# Editing an antibody against a Sphingobacterium lipocalin-like protein

The target is a lipocalin-like protein from Sphingobacterium: MKKTIFNLFVLILTFSMVGCKKDQISDKPISERILGKWTFVSQATETLEPPNPPKVKTKPGETGDYIDFRQDGIIYYVINSSDERQDDYKLNGAEIDIDGGTYTIIELTETSFIMRSIEQEDDITYTTTITLRK

The starting antibody Fv, numbered sequentially along its heavy (H:) and light (L:) chains, with target residues left unprefixed: VH: QVQLVQSGAEVKKPGSSVKVSCKASGYTFRNFDIHWVRQAPGQGLEWIGWIYPEDDETEYNEKFKGKATITADESTNTAYMELSSLRSEDTAVYYCARFDGVEDESYWGQGTLVTVSS VL: DIQMTQSPSTLSASVGDRVTITCRSSQSLQRKNGDDVLEWYQQKPGKAPKLLIYKASNLQSGVPARFSGSGSGTEFTLTISSLQPDDFATYYCFQSYNRTYTFGQGTKVEVK

This is the structural model for those sequences.
Amino acid sequence: MKKTIFNLFVLILTFSMVGCKKDQISDKPISERILGKWTFVSQATETLEPPNPPKVKTKPGETGDYIDFRQDGIIYYVINSSDERQDDYKLNGAEIDIDGGTYTIIELTETSFIMRSIEQEDDITYTTTITLRK
Amino acid sequence: QVQLVQSGAEVKKPGSSVKVSCKASGYTFRNFDIHWVRQAPGQGLEWIGWIYPEDDETEYNEKFKGKATITADESTNTAYMELSSLRSEDTAVYYCARFDGVEDESYWGQGTLVTVSS
Amino acid sequence: DIQMTQSPSTLSASVGDRVTITCRSSQSLQRKNGDDVLEWYQQKPGKAPKLLIYKASNLQSGVPARFSGSGSGTEFTLTISSLQPDDFATYYCFQSYNRTYTFGQGTKVEVK
Repeated sequence: MKKTIFNLFVLILTFSMVGCKKDQISDKPISERILGKWTFVSQATETLEPPNPPKVKTKPGETGDYIDFRQDGIIYYVINSSDERQDDYKLNGAEIDIDGGTYTIIELTETSFIMRSIEQEDDITYTTTITLRK
Repeated sequence: QVQLVQSGAEVKKPGSSVKVSCKASGYTFRNFDIHWVRQAPGQGLEWIGWIYPEDDETEYNEKFKGKATITADESTNTAYMELSSLRSEDTAVYYCARFDGVEDESYWGQGTLVTVSS
Repeated sequence: DIQMTQSPSTLSASVGDRVTITCRSSQSLQRKNGDDVLEWYQQKPGKAPKLLIYKASNLQSGVPARFSGSGSGTEFTLTISSLQPDDFATYYCFQSYNRTYTFGQGTKVEVK
């Protein structure tokens, strides 16, 4: 069954934009706005291999899952109820490099943080969308 | 503008304690570590420790464990460092600082002179 | 804890001299992403330190181009290509590689 990242993204955006006073766009730099402990909501992976239709697999976050962006350039994270792990991150404009993967910031408000990576191997395109909330 | 403004100079007797404050402004206080650094007269810089105000996590230089206690108050955007059992060797200028390894910046308070004399 | 050792402790120089200061760490400061998390600070009497070089080799905004940083891993160098009167100061290397932070002992650059 195909899950469209666009539909999930639109639903999350409407919830964030319509119903929450906390959903403001700050005038602070992106490097400050990403800091802190973000709840891990989901990871959606779209696999596109023409001529096949796209396949979407979504991994929902578990209670207590998070990604904590710190000012020293390290993230501390718990995903799938694991022990806390860490990786280096680097911010270049609206792009975040984490352990060799590059993510583009798609949305960043006081309460919503969505980032996306697009990778291509041969004829297959992998699009990974990570959805975070505060 | 990011600013760190420290409390004024202190003159203390041996055996007493002192609490130095560092009031922060111009950024989201809870999401940056605040560091304390010592410089004795004519000597080099020594890192004391940091606090992360979001969860009060701290880390200390082993040399200052048991001597320095770092705290933070999110309601006033103020970090504190308390020095206990003061000795003449604790006479120094104490700085607070914010280091930013993502934007590659550092911000320093003006320094607080603590003088320990009988 | 990561130990940081600077040399020399004191350096006498004249305006126009090339000045080189070295800093050694007790372990590699290079993170997995390739960054060497090593900074150089300048301090003048009665003032807070001023950041000159970040991540070993990057010149901070507003710092004169005669300052440069080099090195990787455990060995780092600050170079002043042609010393100016404003450059007589004390210089510190600084590591922020992990959760504990360390300054080098400092190098005082003074007039010959």

All structures and binding effects here are model predictions, and experiments might show something different.

## The heavy chain around Arg70 and Leu35

The first mutant combines H:D33T and H:E57D. Both original residues form salt bridges with Arg70, and H:Asp33 also hydrogen-bonds to Gln71. Here is the call: predicted binding is up, and this mutant becomes the reference. H:Thr33 keeps the Gln71 bond, H:Asp57 still reaches Arg70, and H:Asp55 now pairs with it too. The arginine seems well served without an acid at H:33.

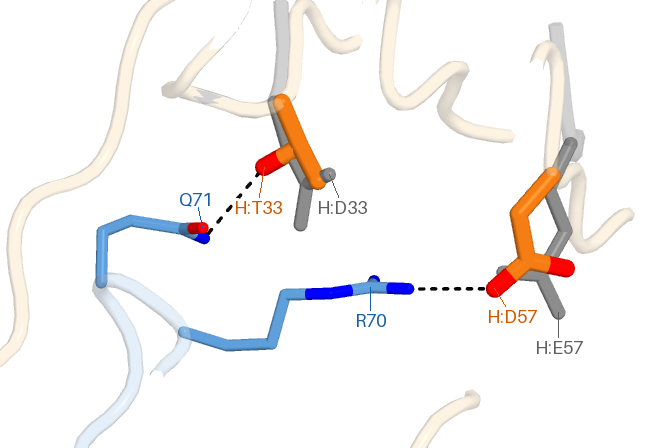
H:D33T and H:E57D beside Arg70 and Gln71, with old side chains gray, new ones orange and target residues blue. These views use one predicted model apiece and draw its polar contacts as dashes; the discussion ignores those that don't recur across predictions.

Next come H:D55K and L:N33R. H:Asp55 sits between Arg70 and Asp68, while L:Asn33 grazes Asp88, Tyr89 and Lys90. With these edits in the reference, modelled binding declines sharply. Both new residues find salt bridges, H:Lys55 with Asp68 and Glu84, and L:Arg33 with Asp87 and Asp88. But the lysine also puts positive charge beside Arg70, which may outweigh those gains.

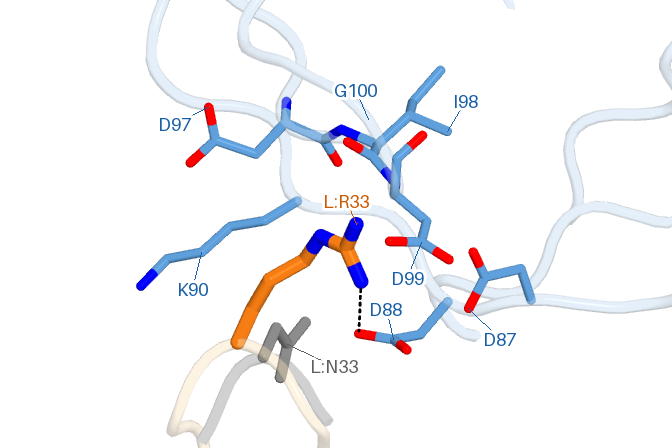
L:N33R among Asp87, Asp88, Lys90 and target residues 97 to 100.

H:D55K returns with H:F32Y, which adds a hydroxyl to a ring resting against Glu32, Leu35 and Gln71. Predicted affinity comes out far behind the reference, and the complex cannot be placed reliably. Charge reversal near Arg70 is again a suspect, though it is never tested alone.

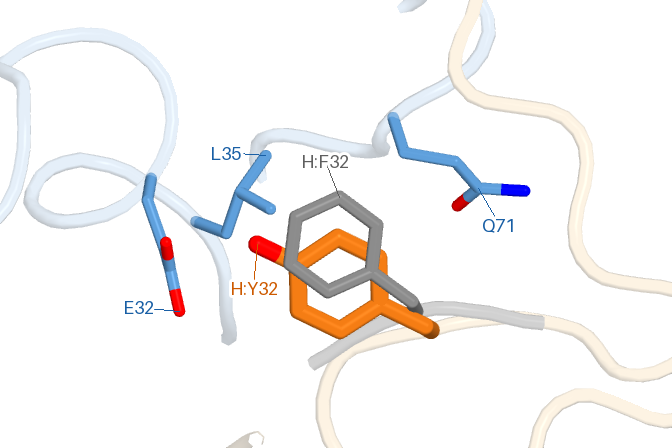
H:F32Y next to Glu32, Leu35 and Gln71.

H:Y27F and H:N31K alter CDR-H1, where the tyrosine brushes Glu32 and the asparagine leans on Leu35. Checked in silico, the pair looks like a major downgrade. The antibody shifts, H:Phe27 has no lasting contact, and H:Lys31 only skims Leu35 and Gln71. H:Thr28 loses its hydrogen bonds to Glu32, a plausible source of the damage.

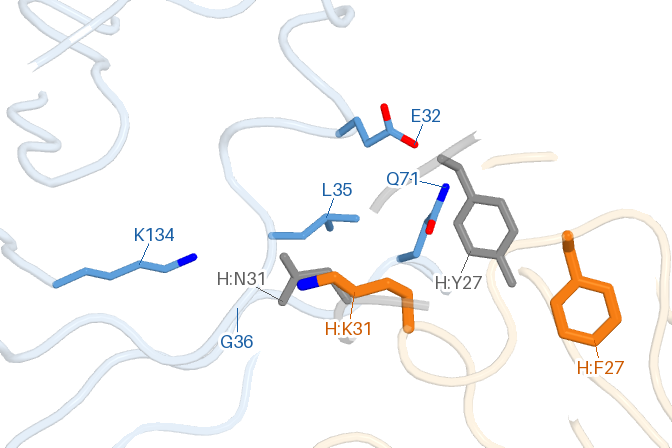
H:N31K and H:Y27F with nearby target residues, including Glu32, Leu35 and Gln71.

H:D57Y replaces an Arg70 partner, and L:N33D puts an acid in light contact with Asp88, Tyr89 and Lys90. The predicted outcome for target engagement is a heavy loss. No trustworthy structure emerges, but tyrosine cannot supply the charge that H:Asp57 offers Arg70.

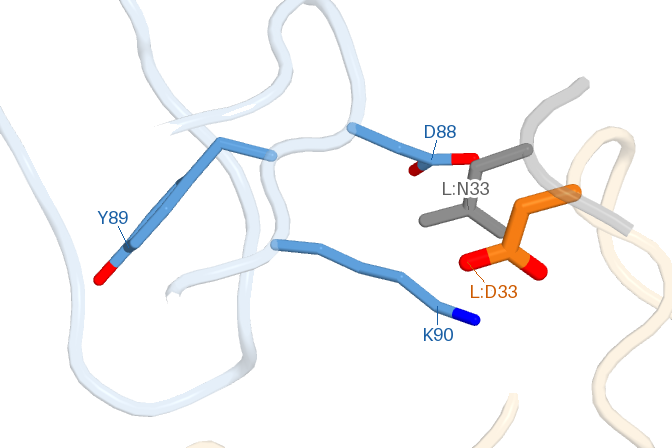
L:N33D beside Asp88, Tyr89 and Lys90.

## The loops around Glu32 and Gln71

H:D100W and H:G101I add bulk to CDR-H3. The aspartate hardly reaches Gln71, while the glycine bonds to it backbone to backbone. Together the edits produce tighter predicted binding, and both enter the reference. H:Trp100 lies against Ser31, Glu32 and Gln71, and H:Ile101 keeps the backbone bond while adding contact with Asp72. The larger side chains probably cover surface that was underused, although H:Val102 gives up some packing.

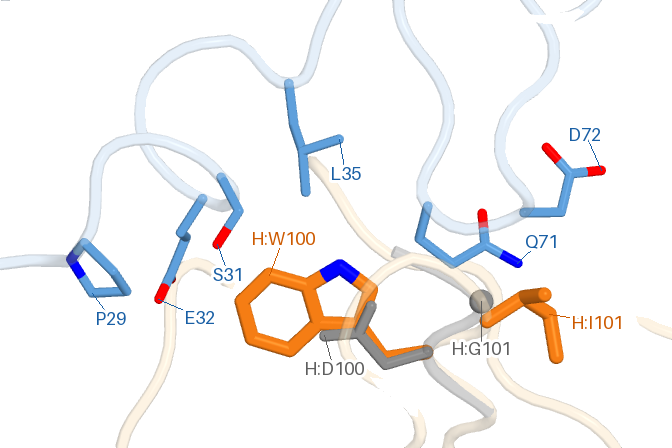
H:D100W and H:G101I amid target residues including Ser31, Glu32, Gln71 and Asp72.

H:T28S trims a residue that hydrogen-bonds to Glu32 through both side chain and backbone, and L:Y101K replaces a ring on the fringe of Gln71 and Asp72. The computed call is that binding is far down, with no dependable placement. Serine keeps the hydroxyl, so losing the light-chain ring may be the greater disturbance.

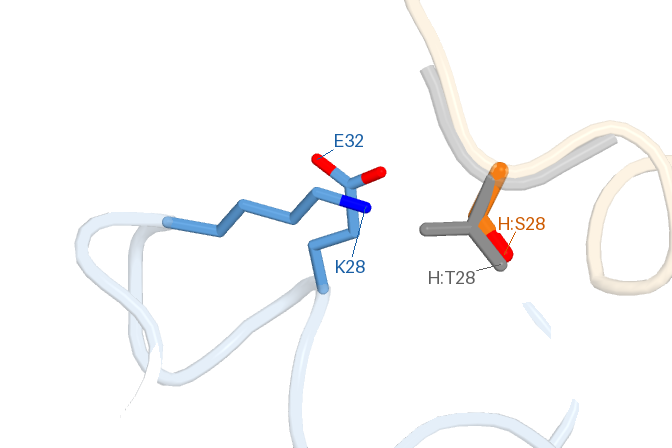
H:T28S near Lys28 and Glu32.

H:Y27K and H:H35R put positive charges at lightly engaged positions: the tyrosine skirts Lys28 and Glu32, and the histidine skirts Gln71. Once they are introduced, predicted binding declines steeply and the arrangement becomes uncertain. H:35 usually faces inward between the variable domains, where arginine could be hard to fit.

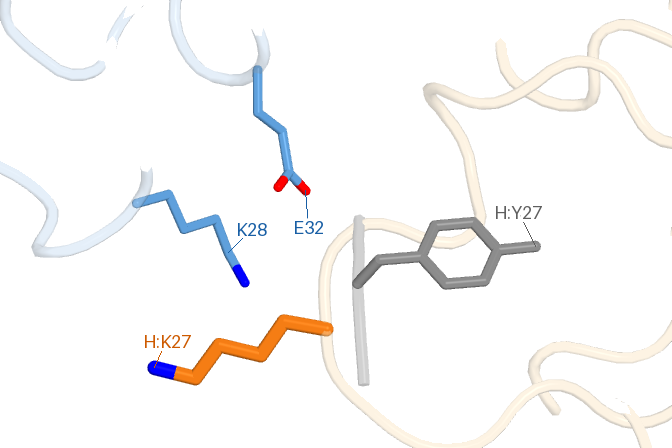
H:Y27K laid onto the reference pose, with Lys28 and Glu32.

The next mutant carries H:E54R and H:F99L. H:Glu54 sits against Gly36 and Lys37, bonding to the latter's backbone, with Asp68 close by. H:Phe99 bonds to Gln71 through its own backbone. Modelled affinity comes out far behind, without a reliable complex. Arginine may be unwelcome beside Lys37, or the lost ring may have supported CDR-H3.

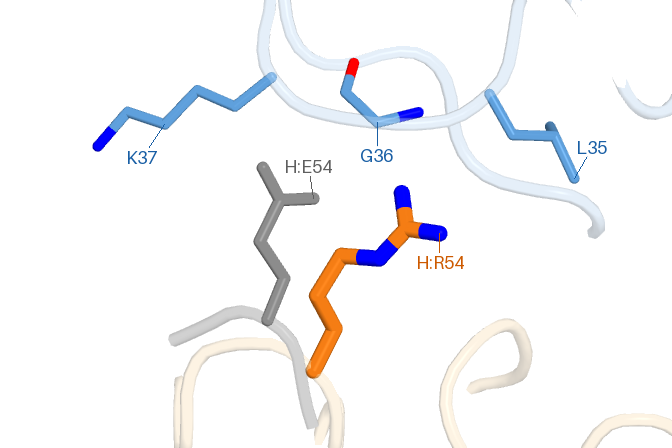
H:E54R alongside Leu35, Gly36 and Lys37.

H:N31G removes a side chain touching Leu35, while H:I101L reshapes one touching Asp72. In silico, this looks like a wash, and the reference stays. H:Gly31 retains little contact with Leu35, but H:Leu101 preserves both the Asp72 contact and the Gln71 backbone bond. Either branched hydrophobic residue appears to fit.

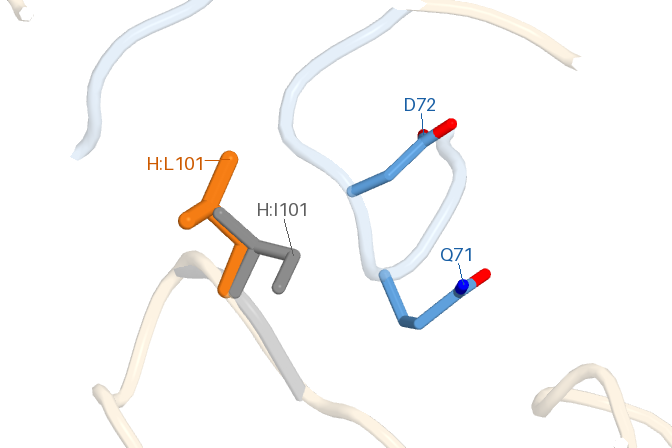
H:I101L next to Gln71 and Asp72.

H:G26L changes a residue with no persistent target contact, and H:F99H changes one whose backbone bonds to Gln71. The computed outcome for engagement is a loss. H:Leu26 stays clear of the target, while H:His99 and H:Val102 both lack their former bonds to Gln71. The phenylalanine may help hold this loop's backbone in position.

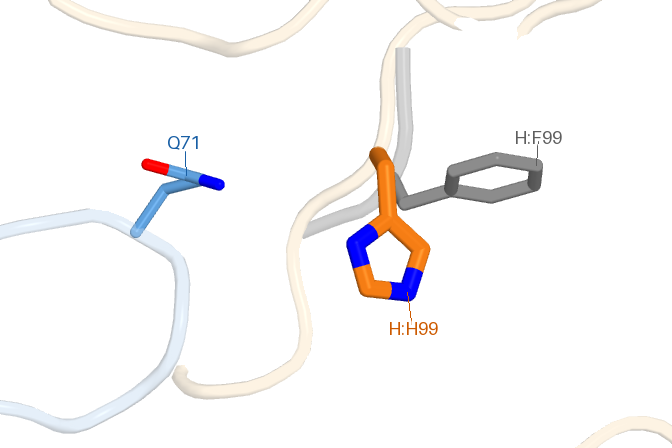
H:F99H beside Gln71.

H:T33D and H:W100D restore two starting residues, replacing the threonine on Gln71 and the tryptophan across Ser31, Glu32 and Gln71. They produce looser predicted binding than the reference. H:Asp33 regains Arg70, but H:Asp57 lets go of it, and H:Asp100 only grazes Gln71. Trading one salt bridge for another apparently cannot repay the missing ring.

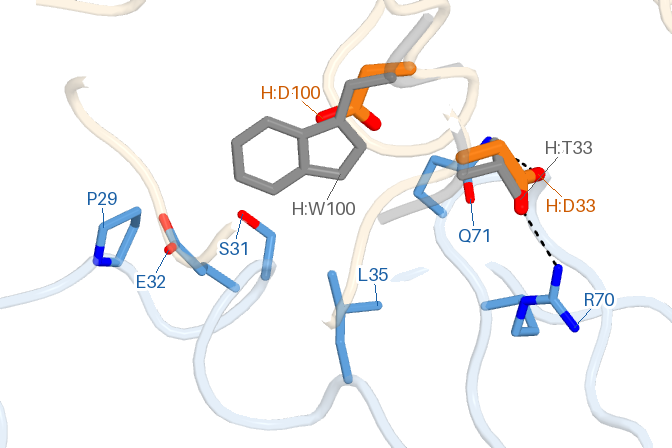
H:W100D and H:T33D with target residues including Ser31, Glu32, Arg70 and Gln71.

## From CDR-H1 across to the light chain at Asp88 and Lys90

H:Y27R is paired with L:N33D. The tyrosine lies at the edge of Lys28 and Glu32, and the asparagine now rests on Lys90. The prediction is that binding is flat, so neither edit is kept. H:Arg27 forms a salt bridge with Glu32, and L:Asp33 forms one with Lys90, perhaps gaining little because exposed charges are already well hydrated. Since L:N33D is tolerated here, H:D57Y becomes the likelier cause of their earlier joint loss.

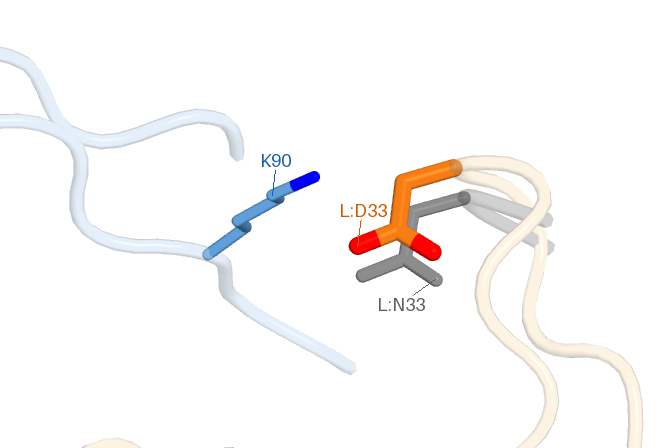
L:N33D next to Lys90.

H:E54K reverses the charge beside Gly36 and Lys37, while H:W100D again removes the ring from Ser31, Glu32 and Gln71. With both introduced, modelled binding declines drastically, and no convincing complex forms. The drop exceeds that of the previous H:W100D mutant, suggesting that positive charge at H:54 adds its own cost.

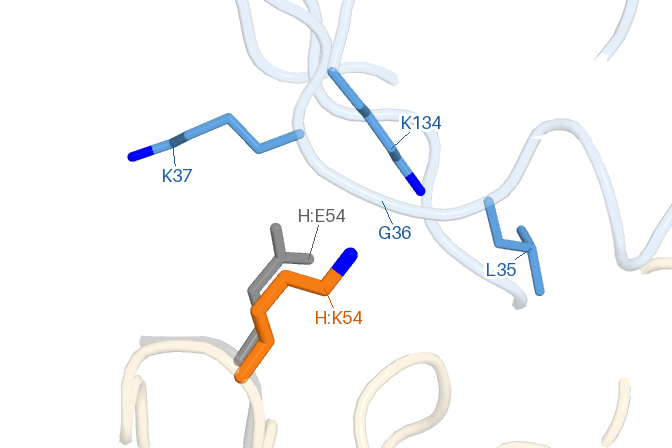
H:E54K laid onto the reference pose, with Leu35, Gly36, Lys37 and Lys134.

H:W100A cuts the same tryptophan down to a methyl group. L:R31K accompanies it, replacing an arginine that bonds to the Asp72 backbone and contacts Asp88. Predicted affinity comes out far behind. H:Ala100 loses touch with the target, and H:Ile101 loses its backbone bond to Gln71. L:Lys31 gains a salt bridge with Asp88 but drops the Asp72 bond, so either edit could contribute.

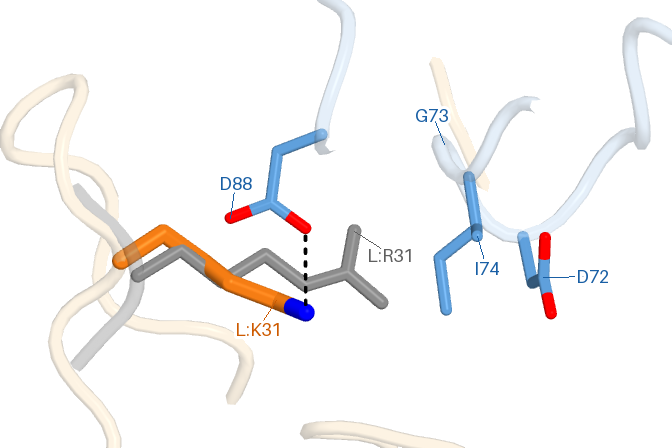
L:R31K among Asp72, Gly73, Ile74 and Asp88.

H:W100R offers Ser31, Glu32 and Gln71 a long, charged side chain in place of the ring, and L:Y101V shrinks the tyrosine bordering Gln71 and Asp72. By computation, this looks like a severe downgrade. There is no reliable structure to explain it, but it fits the losses seen whenever either aromatic is removed.

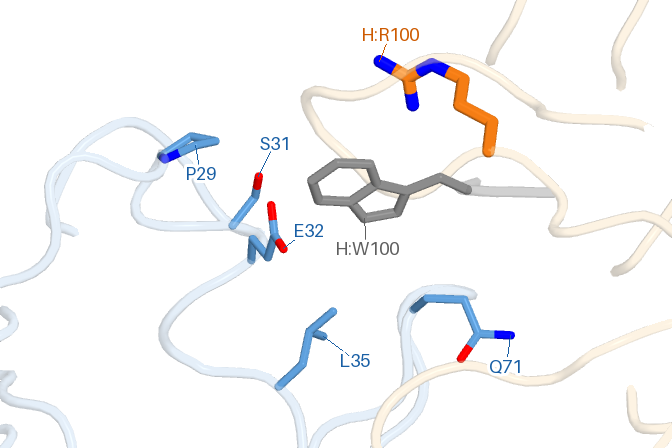
H:W100R with target residues including Ser31, Glu32 and Gln71.

H:Y27H and L:N33Y revisit the tyrosine near Lys28 and Glu32 and the asparagine on Lys90. The predicted outcome for engagement is an improvement, and both edits are kept. H:His27 only brushes Glu32. L:Tyr33 nestles against Asp88, Tyr89, Lys90, Asp97 and Ile98, and hydrogen-bonds to the backbone of Ile98, Asp99 and Gly100. It is the likelier contributor, though not isolated. Arginine reached much the same patch, but a neutral ring may better suit its mixed charges.

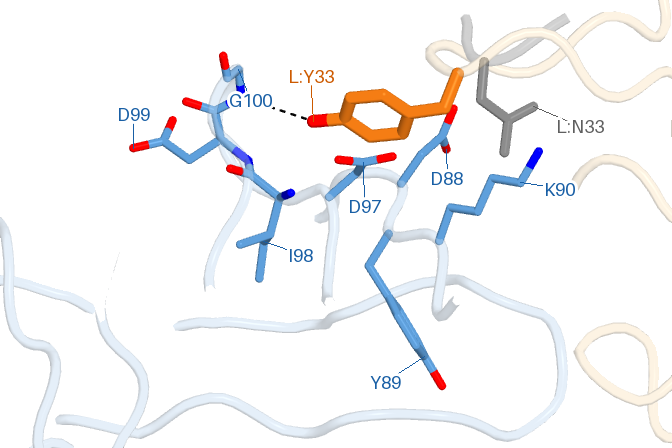
L:N33Y against target residues 88 to 90 and 97 to 100.

## The whole interface

This last mutant is the best overall, predicted to bind far better than the start and with a confidently modelled interface. It carries H:Y27H, H:D33T, H:E57D, H:D100W, H:G101I and L:N33Y.

Its sequence is: VH: QVQLVQSGAEVKKPGSSVKVSCKASGHTFRNFTIHWVRQAPGQGLEWIGWIYPEDDDTEYNEKFKGKATITADESTNTAYMELSSLRSEDTAVYYCARFWIVEDESYWGQGTLVTVSS VL: DIQMTQSPSTLSASVGDRVTITCRSSQSLQRKYGDDVLEWYQQKPGKAPKLLIYKASNLQSGVPARFSGSGSGTEFTLTISSLQPDDFATYYCFQSYNRTYTFGQGTKVEVK

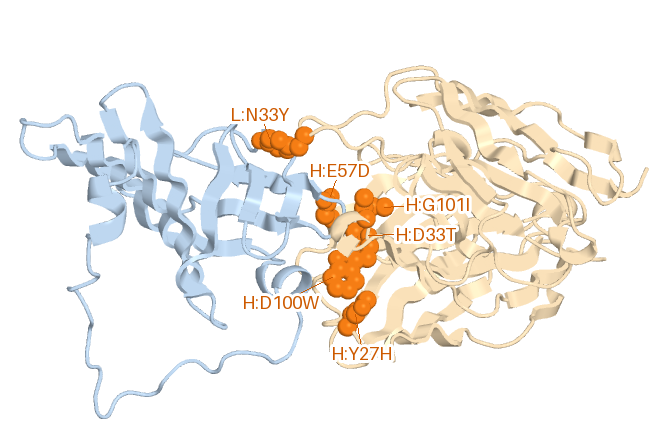
The final complex, with the target pale blue, the antibody pale orange and side chains that differ from the start as orange spheres.

The predictions favor a binder centered on Gln71, held by H:Thr33 and the backbones of H:Phe99, H:Ile101 and H:Val102. They favor tryptophan at H:100 to cover Ser31 and Glu32, a branched hydrophobic residue at H:101 against Asp72, and hydrogen bonds to Glu32 from H:Thr28. Arg70 is best met by aspartates at H:55 and H:57. On the light chain, the preferred arrangement has tyrosine at L:33 between Asp88 and Gly100, L:Arg31 on the Asp72 backbone, and L:Asp35 paired with Lys90.

Because the edits came in pairs, the warnings are inferences. The models disfavor positive charge at H:54 or H:55, losing the acid at H:57, and replacing H:Phe99, H:Trp100 or L:Tyr101. New salt bridges are no guarantee of better predicted binding here, and the favored designs add broad aromatic contact while keeping their hold on Arg70 and Gln71.